# A nanobody against a Myxococcota CRM domain, substitution by substitution

The surface covered by this nanobody lay across two helices and neighboring loops of a CRM domain-containing protein from Myxococcota. It was largely polar, with acidic side chains interspersed among histidines, arginines and a few nonpolar groups. All structures were computed, and every change in binding was a prediction, not a measurement.

Target sequence: MPLTGKQRRFLRARGHGLSAIVQMGKEGMSEAFVHAVSSALDDHELIKIRLGQNSLHETKSDRRSTAEELARQTESEVAQVLGNTLLLYRRHPEEPRIELP

Starting nanobody: QVQLVESGGGLVQAGDSLRLSCAASGRIAIIKEFGWFRQAPGKERERVASIGWFEDSTDYADSVKGRFTISRDNAKRTLYLQMNTLKPEDTAVYYCAAERYKKWDYWGQGTQVTVSS

Modelled complex:
């Protein structure tokens, strides 16, 4: 279910102080990378990801496309694309920790 | 999102070996573990073996330890169950399954294994 604008703003505010805990390497959106993102979402629900030095991330449009594809593969939502970082959100179905407005 | 298709079942005699295969497709990256389960007529489905897709970890039910071996080939997206020294008690429908959020939510259609005396 897509995030509302209010929910996205809430998540962006909550994510402001987060450190990137997953970084996309030179190999891009590998199966191992997507798995690492999915595992981090299980643990934290809201995570910050740093995009690596990759020609596919040169513009914000490119970074948005990467974020959307990663969200699709992890069944998560994009809360923010800012510079070379992404915020992704995925509610844990059993043990949710973040209450969305 | 994840599809699982078993193959390799059949009718064999006690003492024989049989190898089951499970082709996995879809969003494998979100799956932590795969496993083989079985269900005999009138009994509950039970876990036989499990294996991590991104980790070198395996686990087996006591009834099959030493006889069955689970393995995987990530490049082929395939899971295997080598079943040696088969017994009539191993007769069941064997299912491939994938675990997410500590629940086995993805299942194949099953393959019949029948072990005659």
């Amino acid at each position: 279910m897509p995030l509302t604008g209010k929910q996205r703003r809430f998540l962006r505010a909550r994510g402001h102080g987060l450190s990137a805990i997953v970084q996309m390497g030179k190999e891009g959106m590998s199966e191992a990378f997507v798995h690492a993102v999915s595992s981090a979402l299980d643990d934290h629900e809201l995570i910050k990801i740093r995009l690596g030095q990759n020609s596919l991330h040169e513009t914000k449009s490119d970074r948005r496309s990467t974020a959307e594809e990663l969200a699709r593969q992890t069944e998560s939502e994009v809360a923010q694309v800012l510079g070379n970082t992404l915020l992704l959100y995925r509610r844990h179905p059993e043990e949710p920790r973040i209450e969305l407005p | 999102q994840v599809q699982l298709v078993e193959s390799g079942g059949g009718l064999v005699q006690a003492g024989d070996s049989l190898r089951l295969s499970c082709a996995a497709s879809g969003r494998i990256a979100i799956i932590k573990e795969f496993g083989w389960f079985r269900q005999a007529p009138g009994k509950e489905r039970e876990r036989v073996a499990s294996i991590g897709w991104f980790e070198d970890s395996t686990d087996y039910a006591d009834s099959v330890k030493g006889r069955f071996t689970i393995s995987r080939d990530n490049a082929k997206r395939t899971l295997y169950l080598q079943m040696n020294t088969l017994k009539p008690e191993d007769t069941a429908v064997y299912y491939c399954a994938a675990e997410r959020y500590k629940k086995w939510d993805y299942w194949g259609q099953g393959t019949q294994v029948t072990v005659s005396s």

Numbering runs sequentially along each chain, without an antibody scheme. At the outset, the nanobody's CDR1 reached from target Val34 and His35 to Glu75, CDR2 lay against Glu31 and His35, and CDR3 met Asp42, Glu75 and the loop from Arg90 to Glu94. Each round altered the nanobody and was compared with the working design, the best up to that point.

## 1. Arg27Thr/Ile31Val

This pair was superior by the score and became the working design. In CDR1, Arg27 had formed a salt bridge with target Glu75 and a hydrogen bond to the backbone of target Arg72. The shorter, neutral threonine hydrogen-bonded to Glu75 and packed against both it and Gln73. Val31, like the isoleucine before it, only grazed target His35, while the binder's Ile30 moved from Ser38 to Thr74. This round alone could not apportion the credit.

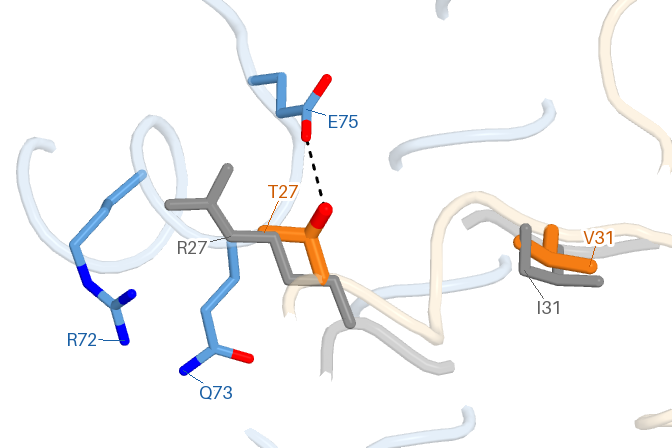
Arg27Thr/Ile31Val, with old side chains in gray, new ones in orange and target Arg72, Gln73 and Glu75 in blue. Each close-up shows one of several predicted models, with close polar atoms joined by dashes; the text follows the consensus of the predictions, so the two can differ.

## 2. Arg100Tyr/Lys103Arg

These CDR3 substitutions were computed to be unfavorable. Arg100 had paired with target Glu75, despite lying near the like charge of Arg90; tyrosine gave up that salt bridge and made only glancing contacts. Arg103 preserved the bridge to target Glu94, but the binder's Tyr101 lost its hydrogen bond to Arg90. The missing charge at position 100 seemed the likelier cost.

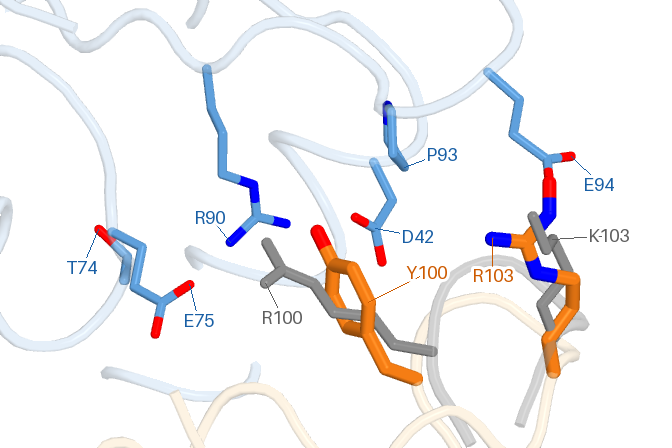
Arg100Tyr/Lys103Arg with target Asp42, Glu75, Arg90, Pro93 and Glu94.

## 3. Ala29Asn

Asparagine was inferior by the score. Ala29, in CDR1, had nestled against target Val34 and His35, with its backbone hydrogen-bonded to the histidine. Asn29 kept that bond but packed on Glu31 and Val34 instead. A larger, polar group probably fitted this close approach to the helix less well than a methyl.

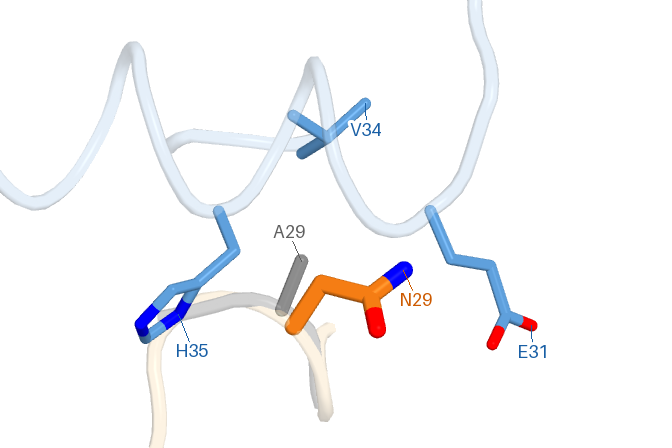
Ala29Asn beside target Glu31, Val34 and His35.

## 4. Phe54Thr

The score was essentially unchanged, and the substitution was not retained. Phe54, in CDR2, had rested on target Glu31 and His35, whereas threonine made no persistent contact. The binder's neighboring Trp53 now packed on His35 and hydrogen-bonded to it, apparently compensating for the missing ring.

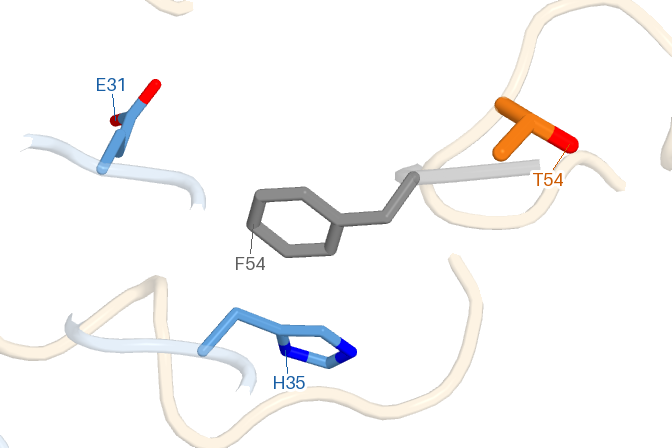
Phe54Thr near target Glu31 and His35.

## 5. Ile30Leu/Tyr101Asn

The combination was computed to be strongly unfavorable. Ile30 had packed on target Thr74 and Glu75. Tyr101 had hydrogen-bonded to target Asp42 and Arg90 while lying against His92 and Pro93, a dual role that asparagine would struggle to fill. The variant could not be placed reliably on the target, leaving its contacts unknown.

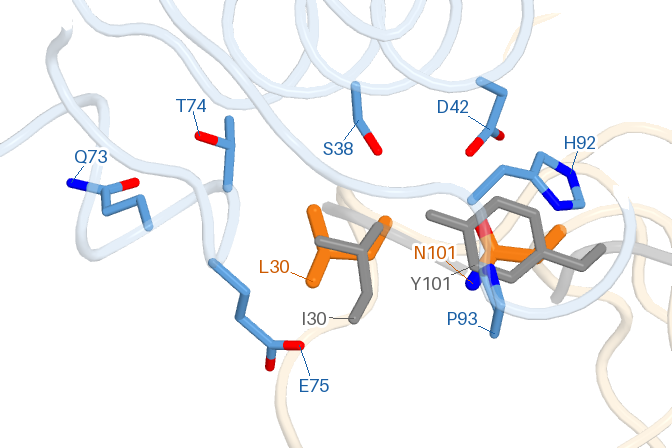
Ile30Leu/Tyr101Asn with target Asp42, Thr74, Glu75, His92 and Pro93.

## 6. Phe54Leu/Tyr101Lys

This variant was far inferior by the score, and its binding mode was uncertain. Since round 4 had shown the ring at position 54 to be dispensable, suspicion fell on Lys101. It replaced tyrosine's flat packing surface with a flexible, positive chain at a site bordered by target Arg90.

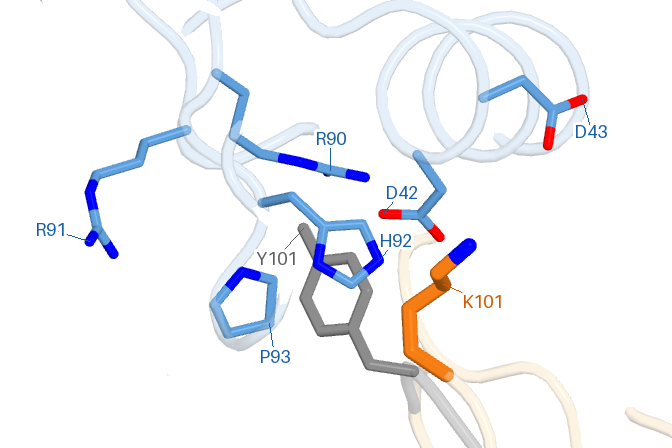
Tyr101Lys with target Asp42, Arg90, His92 and Pro93.

## 7. Trp53Phe/Phe54Thr

Together these were computed to be favorable, and both entered the working design. Trp53 had only brushed target Glu31; Phe53 packed on Glu31 and His35, taking over the role of Phe54. The binder's Lys32 gained a hydrogen bond to target Ser39, and its framework Arg72 a salt bridge to target Glu31. Because Phe54Thr alone had been neutral, the gain pointed to Phe53, at least with threonine beside it.

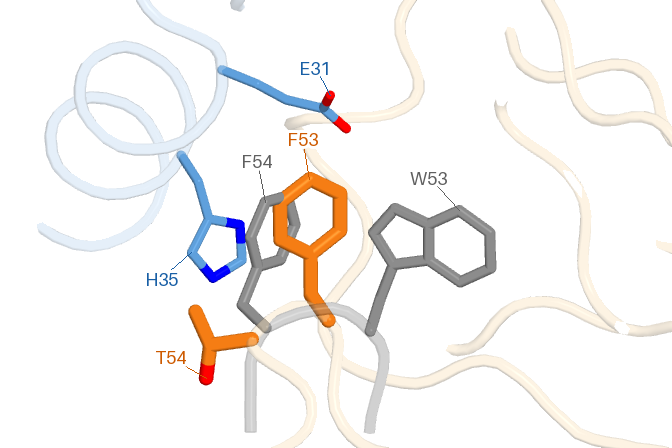
Trp53Phe/Phe54Thr against target Glu31 and His35.

## 8. Thr27Arg

Restoring arginine proved far inferior by the score. It recovered the salt bridge to target Glu75 but lost threonine's packing on Gln73 and brought its charge close to target Arg72. The binder's Lys32 also let go of Ser39. Repulsion and bulk may have outweighed the salt bridge, and this isolated reversal suggested that Thr27 had contributed to the gain in round 1.

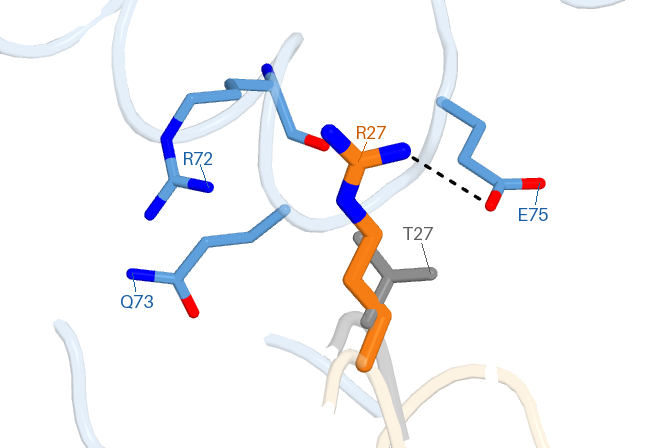
Thr27Arg with target Arg72, Gln73 and Glu75.

## 9. Ala29Ile

The computed effect was strongly unfavorable. Isoleucine extended alanine's packing on target Val34 and His35 to Ser38, but the backbone hydrogen bond to His35 disappeared. Elsewhere, the binder's Gln1, Thr27 and Ile30 lost contacts with target Glu75, Gln73 and Thr74, respectively, and its Asp105 came near target Glu94. As with asparagine, the extra bulk seemed to disturb the seating of CDR1.

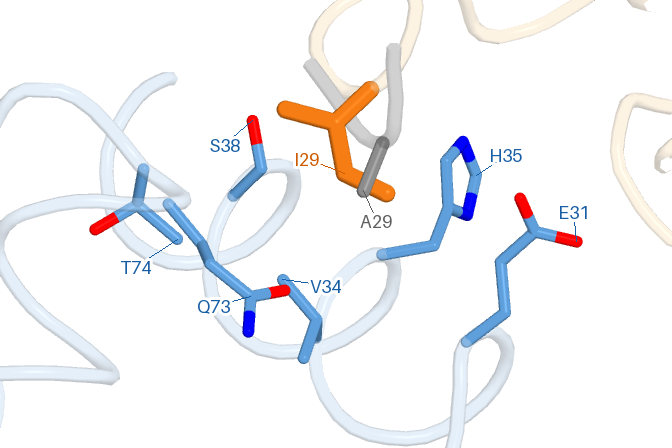
Ala29Ile among target Val34, His35, Ser38, Gln73 and Thr74.

## 10. Ile30Val/Tyr101Arg

By the score, this pair was inferior. Val30 maintained the packing on target Thr74 and added Glu75. Arg101 still lay against target His92 and Pro93 and replaced tyrosine's hydrogen bond to Asp42 with a salt bridge, but it also approached Arg90. A site flanked by both charges may suit a neutral hydroxyl better, although valine's share was unresolved.

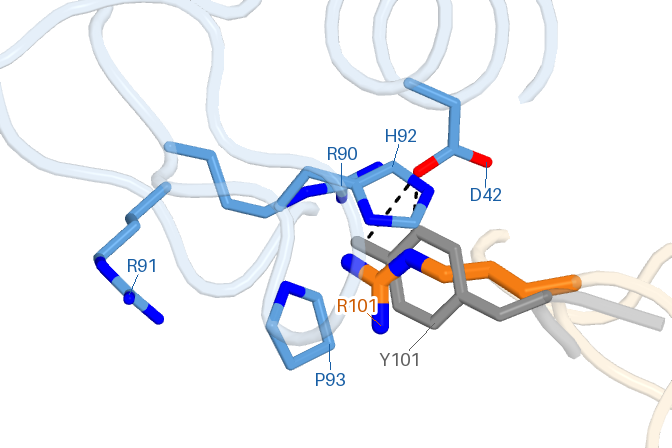
Tyr101Arg with target Asp42, Arg90, His92 and Pro93.

## 11. Ile28Leu/Phe53Trp

The pair was computed to be highly unfavorable, and no dependable complex emerged. Ile28, in CDR1, had scarcely reached target Glu31, while Phe53 had packed on Glu31 and His35. Trp53 with Thr54 had been tolerated in round 4, which implicated Leu28 in this setting. Isoleucine's branching might have helped shape the loop, since its slight contact explained little.

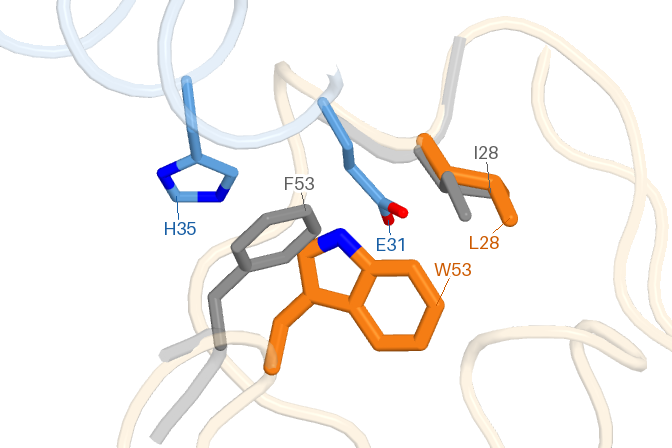
Ile28Leu/Phe53Trp near target Glu31 and His35.

## 12. Ile30Ser/Phe53His

These substitutions were far inferior by the score. Both made a nonpolar contact residue polar: Ile30 had lain on target Thr74, and Phe53 on Glu31 and His35. Weaker packing was a plausible cause, but the modelled arrangement was too uncertain to show it.

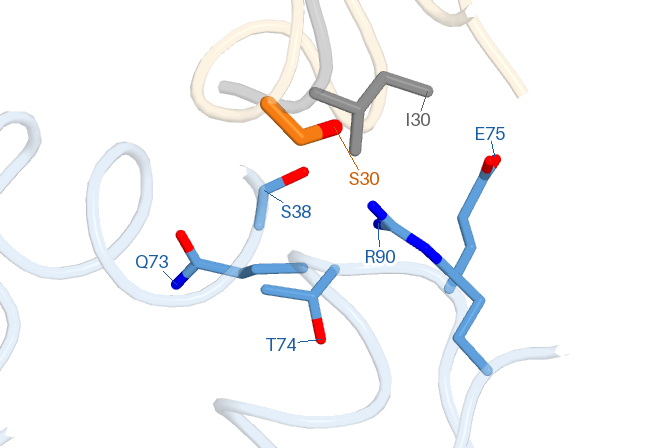
Ile30Ser with target Ser38, Gln73, Thr74 and Glu75.

## 13. Ile30Phe/Tyr101Phe

The two phenylalanines were computed to be very unfavorable, again without a trustworthy placement. Phe30 introduced a bulky ring where isoleucine had met target Thr74, and Phe101 lacked the hydroxyl that had bonded to target Asp42. Either could have been responsible.

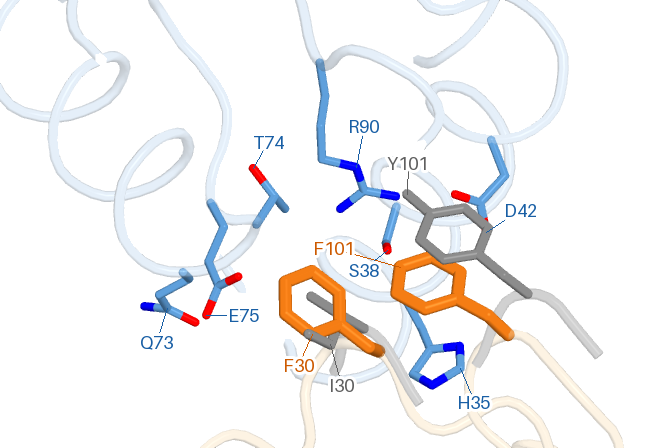
Ile30Phe/Tyr101Phe with target Asp42, Thr74, Glu75 and Arg90.

## 14. Phe53Leu/Thr54Ser

The resulting design was markedly inferior by the score. Leu53 still touched target His35 but no longer covered Glu31, and Ser54 lost threonine's faint contact with His35. The salt bridge from the binder's Arg72 to target Glu31 also went. Losing the only aromatic ring at these two positions was the more likely problem.

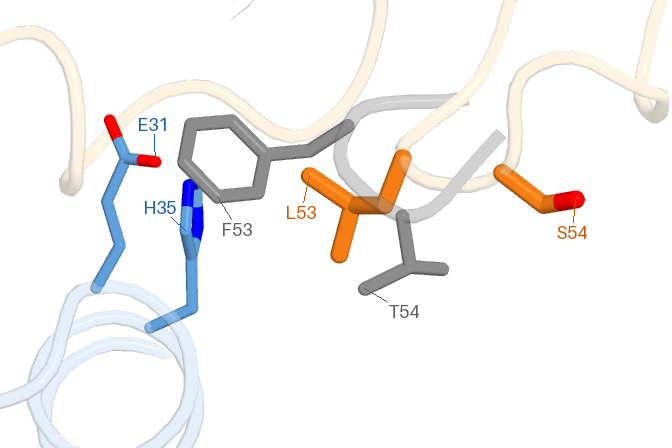
Phe53Leu/Thr54Ser beside target Glu31 and His35.

## 15. Val31Thr/Tyr101Arg

This combination came out as strongly unfavorable in the computation. Thr31 preserved valine's backbone hydrogen bond to target His35. Arg101 abandoned tyrosine's contacts with target Asp42 and His92, bonding to the backbone of Arg91 and packing against the like-charged Arg90. In CDR1, Thr27, Ala29 and Lys32 each lost a contact, so the disturbance extended beyond the substituted residues.

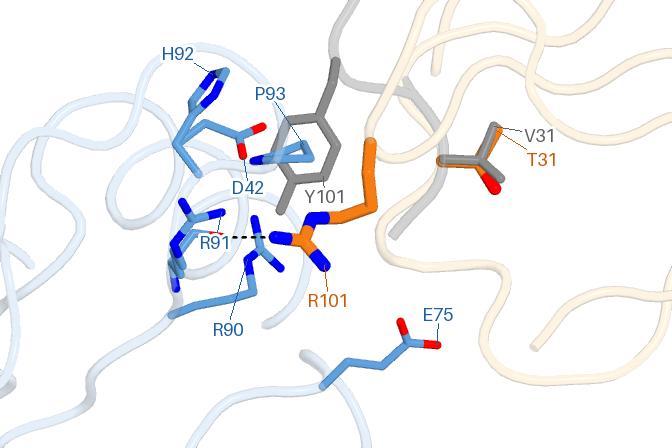
Val31Thr/Tyr101Arg with target Asp42, Arg90, Arg91 and Pro93, the old binder superimposed on the new pose.

## 16. Asp105Ala

Alanine was superior by the score and joined the working design. Neither side chain at this CDR3 position made lasting contact with the target. The binder's Ile28 gained packing on target Glu31, while Lys32 lost its hydrogen bond to Ser39 and Tyr101 its packing on Asp42. These shifts did not explain the gain; removing a negative charge from a binder facing several carboxylates may have helped.

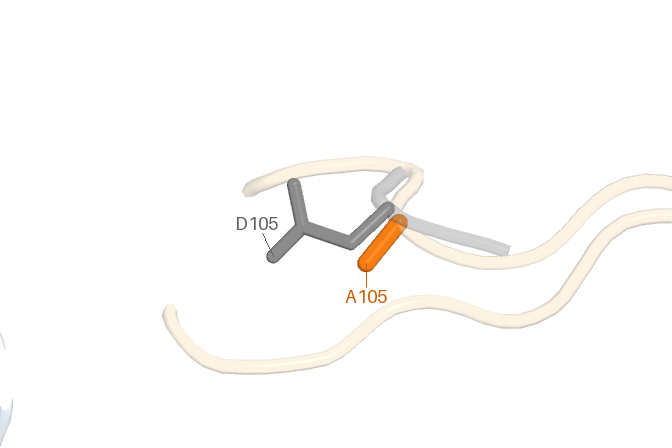
Asp105Ala, with no target residue near enough to be drawn.

## 17. Ala29Asn/Lys103His

This pair was computed to be strongly unfavorable. Asn29 again exchanged packing on target His35 for Glu31, and the binder's Val31 lost its backbone bond to His35. His103 reduced lysine's salt bridge with target Glu94 to a hydrogen bond. Asparagine had been unfavorable alone, and the lost charge may have compounded the effect.

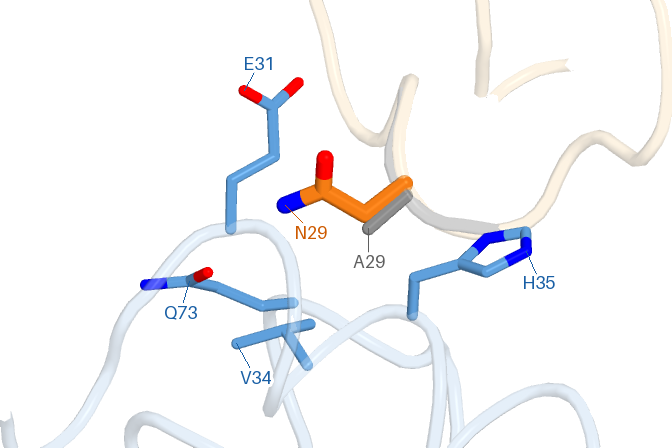
Ala29Asn with target Glu31, Val34, His35 and Gln73.

## What the predictions favored on this target

The best design came from round 16 and carried Arg27Thr/Ile31Val/Trp53Phe/Phe54Thr/Asp105Ala. It was far superior to the start by the score, with a confidently predicted interface.

Final nanobody: QVQLVESGGGLVQAGDSLRLSCAASGTIAIVKEFGWFRQAPGKERERVASIGFTEDSTDYADSVKGRFTISRDNAKRTLYLQMNTLKPEDTAVYYCAAERYKKWAYWGQGTQVTVSS

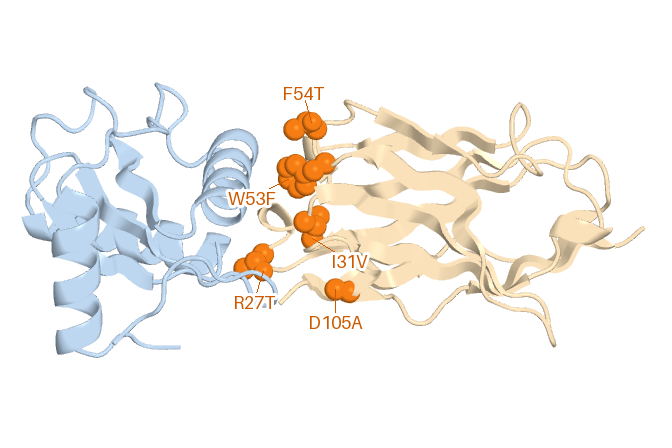
The final complex, with the target pale blue, the binder pale orange and side chains differing from the start as orange spheres.

The predictions favored a compact CDR1: threonine at 27 against target Gln73 and Glu75, alanine at 29 against Val34 and His35, and backbone hydrogen bonds from positions 29 and 31 to His35. Isoleucines at 28 and 30 packed on target Glu31 and Thr74. CDR2 did best with phenylalanine at 53 on target His35, and CDR3 with tyrosine at 101, bonded to target Arg90 and lying on His92 and Pro93. Every replacement of Ile30 or Tyr101 fared worse, though always alongside another substitution.

Positive charge suited positions facing the target's carboxylates: the binder's Lys32, Arg77, Arg100 and Lys103 paired with Asp42, Glu31, Glu75 and Glu94, respectively. Alanine was preferred to aspartate at 105. The predictions argued against added bulk at 29, leucine at 28, losing both aromatic rings at 53 and 54, and arginine at 27 or 101, where a salt bridge came with a nearby target arginine.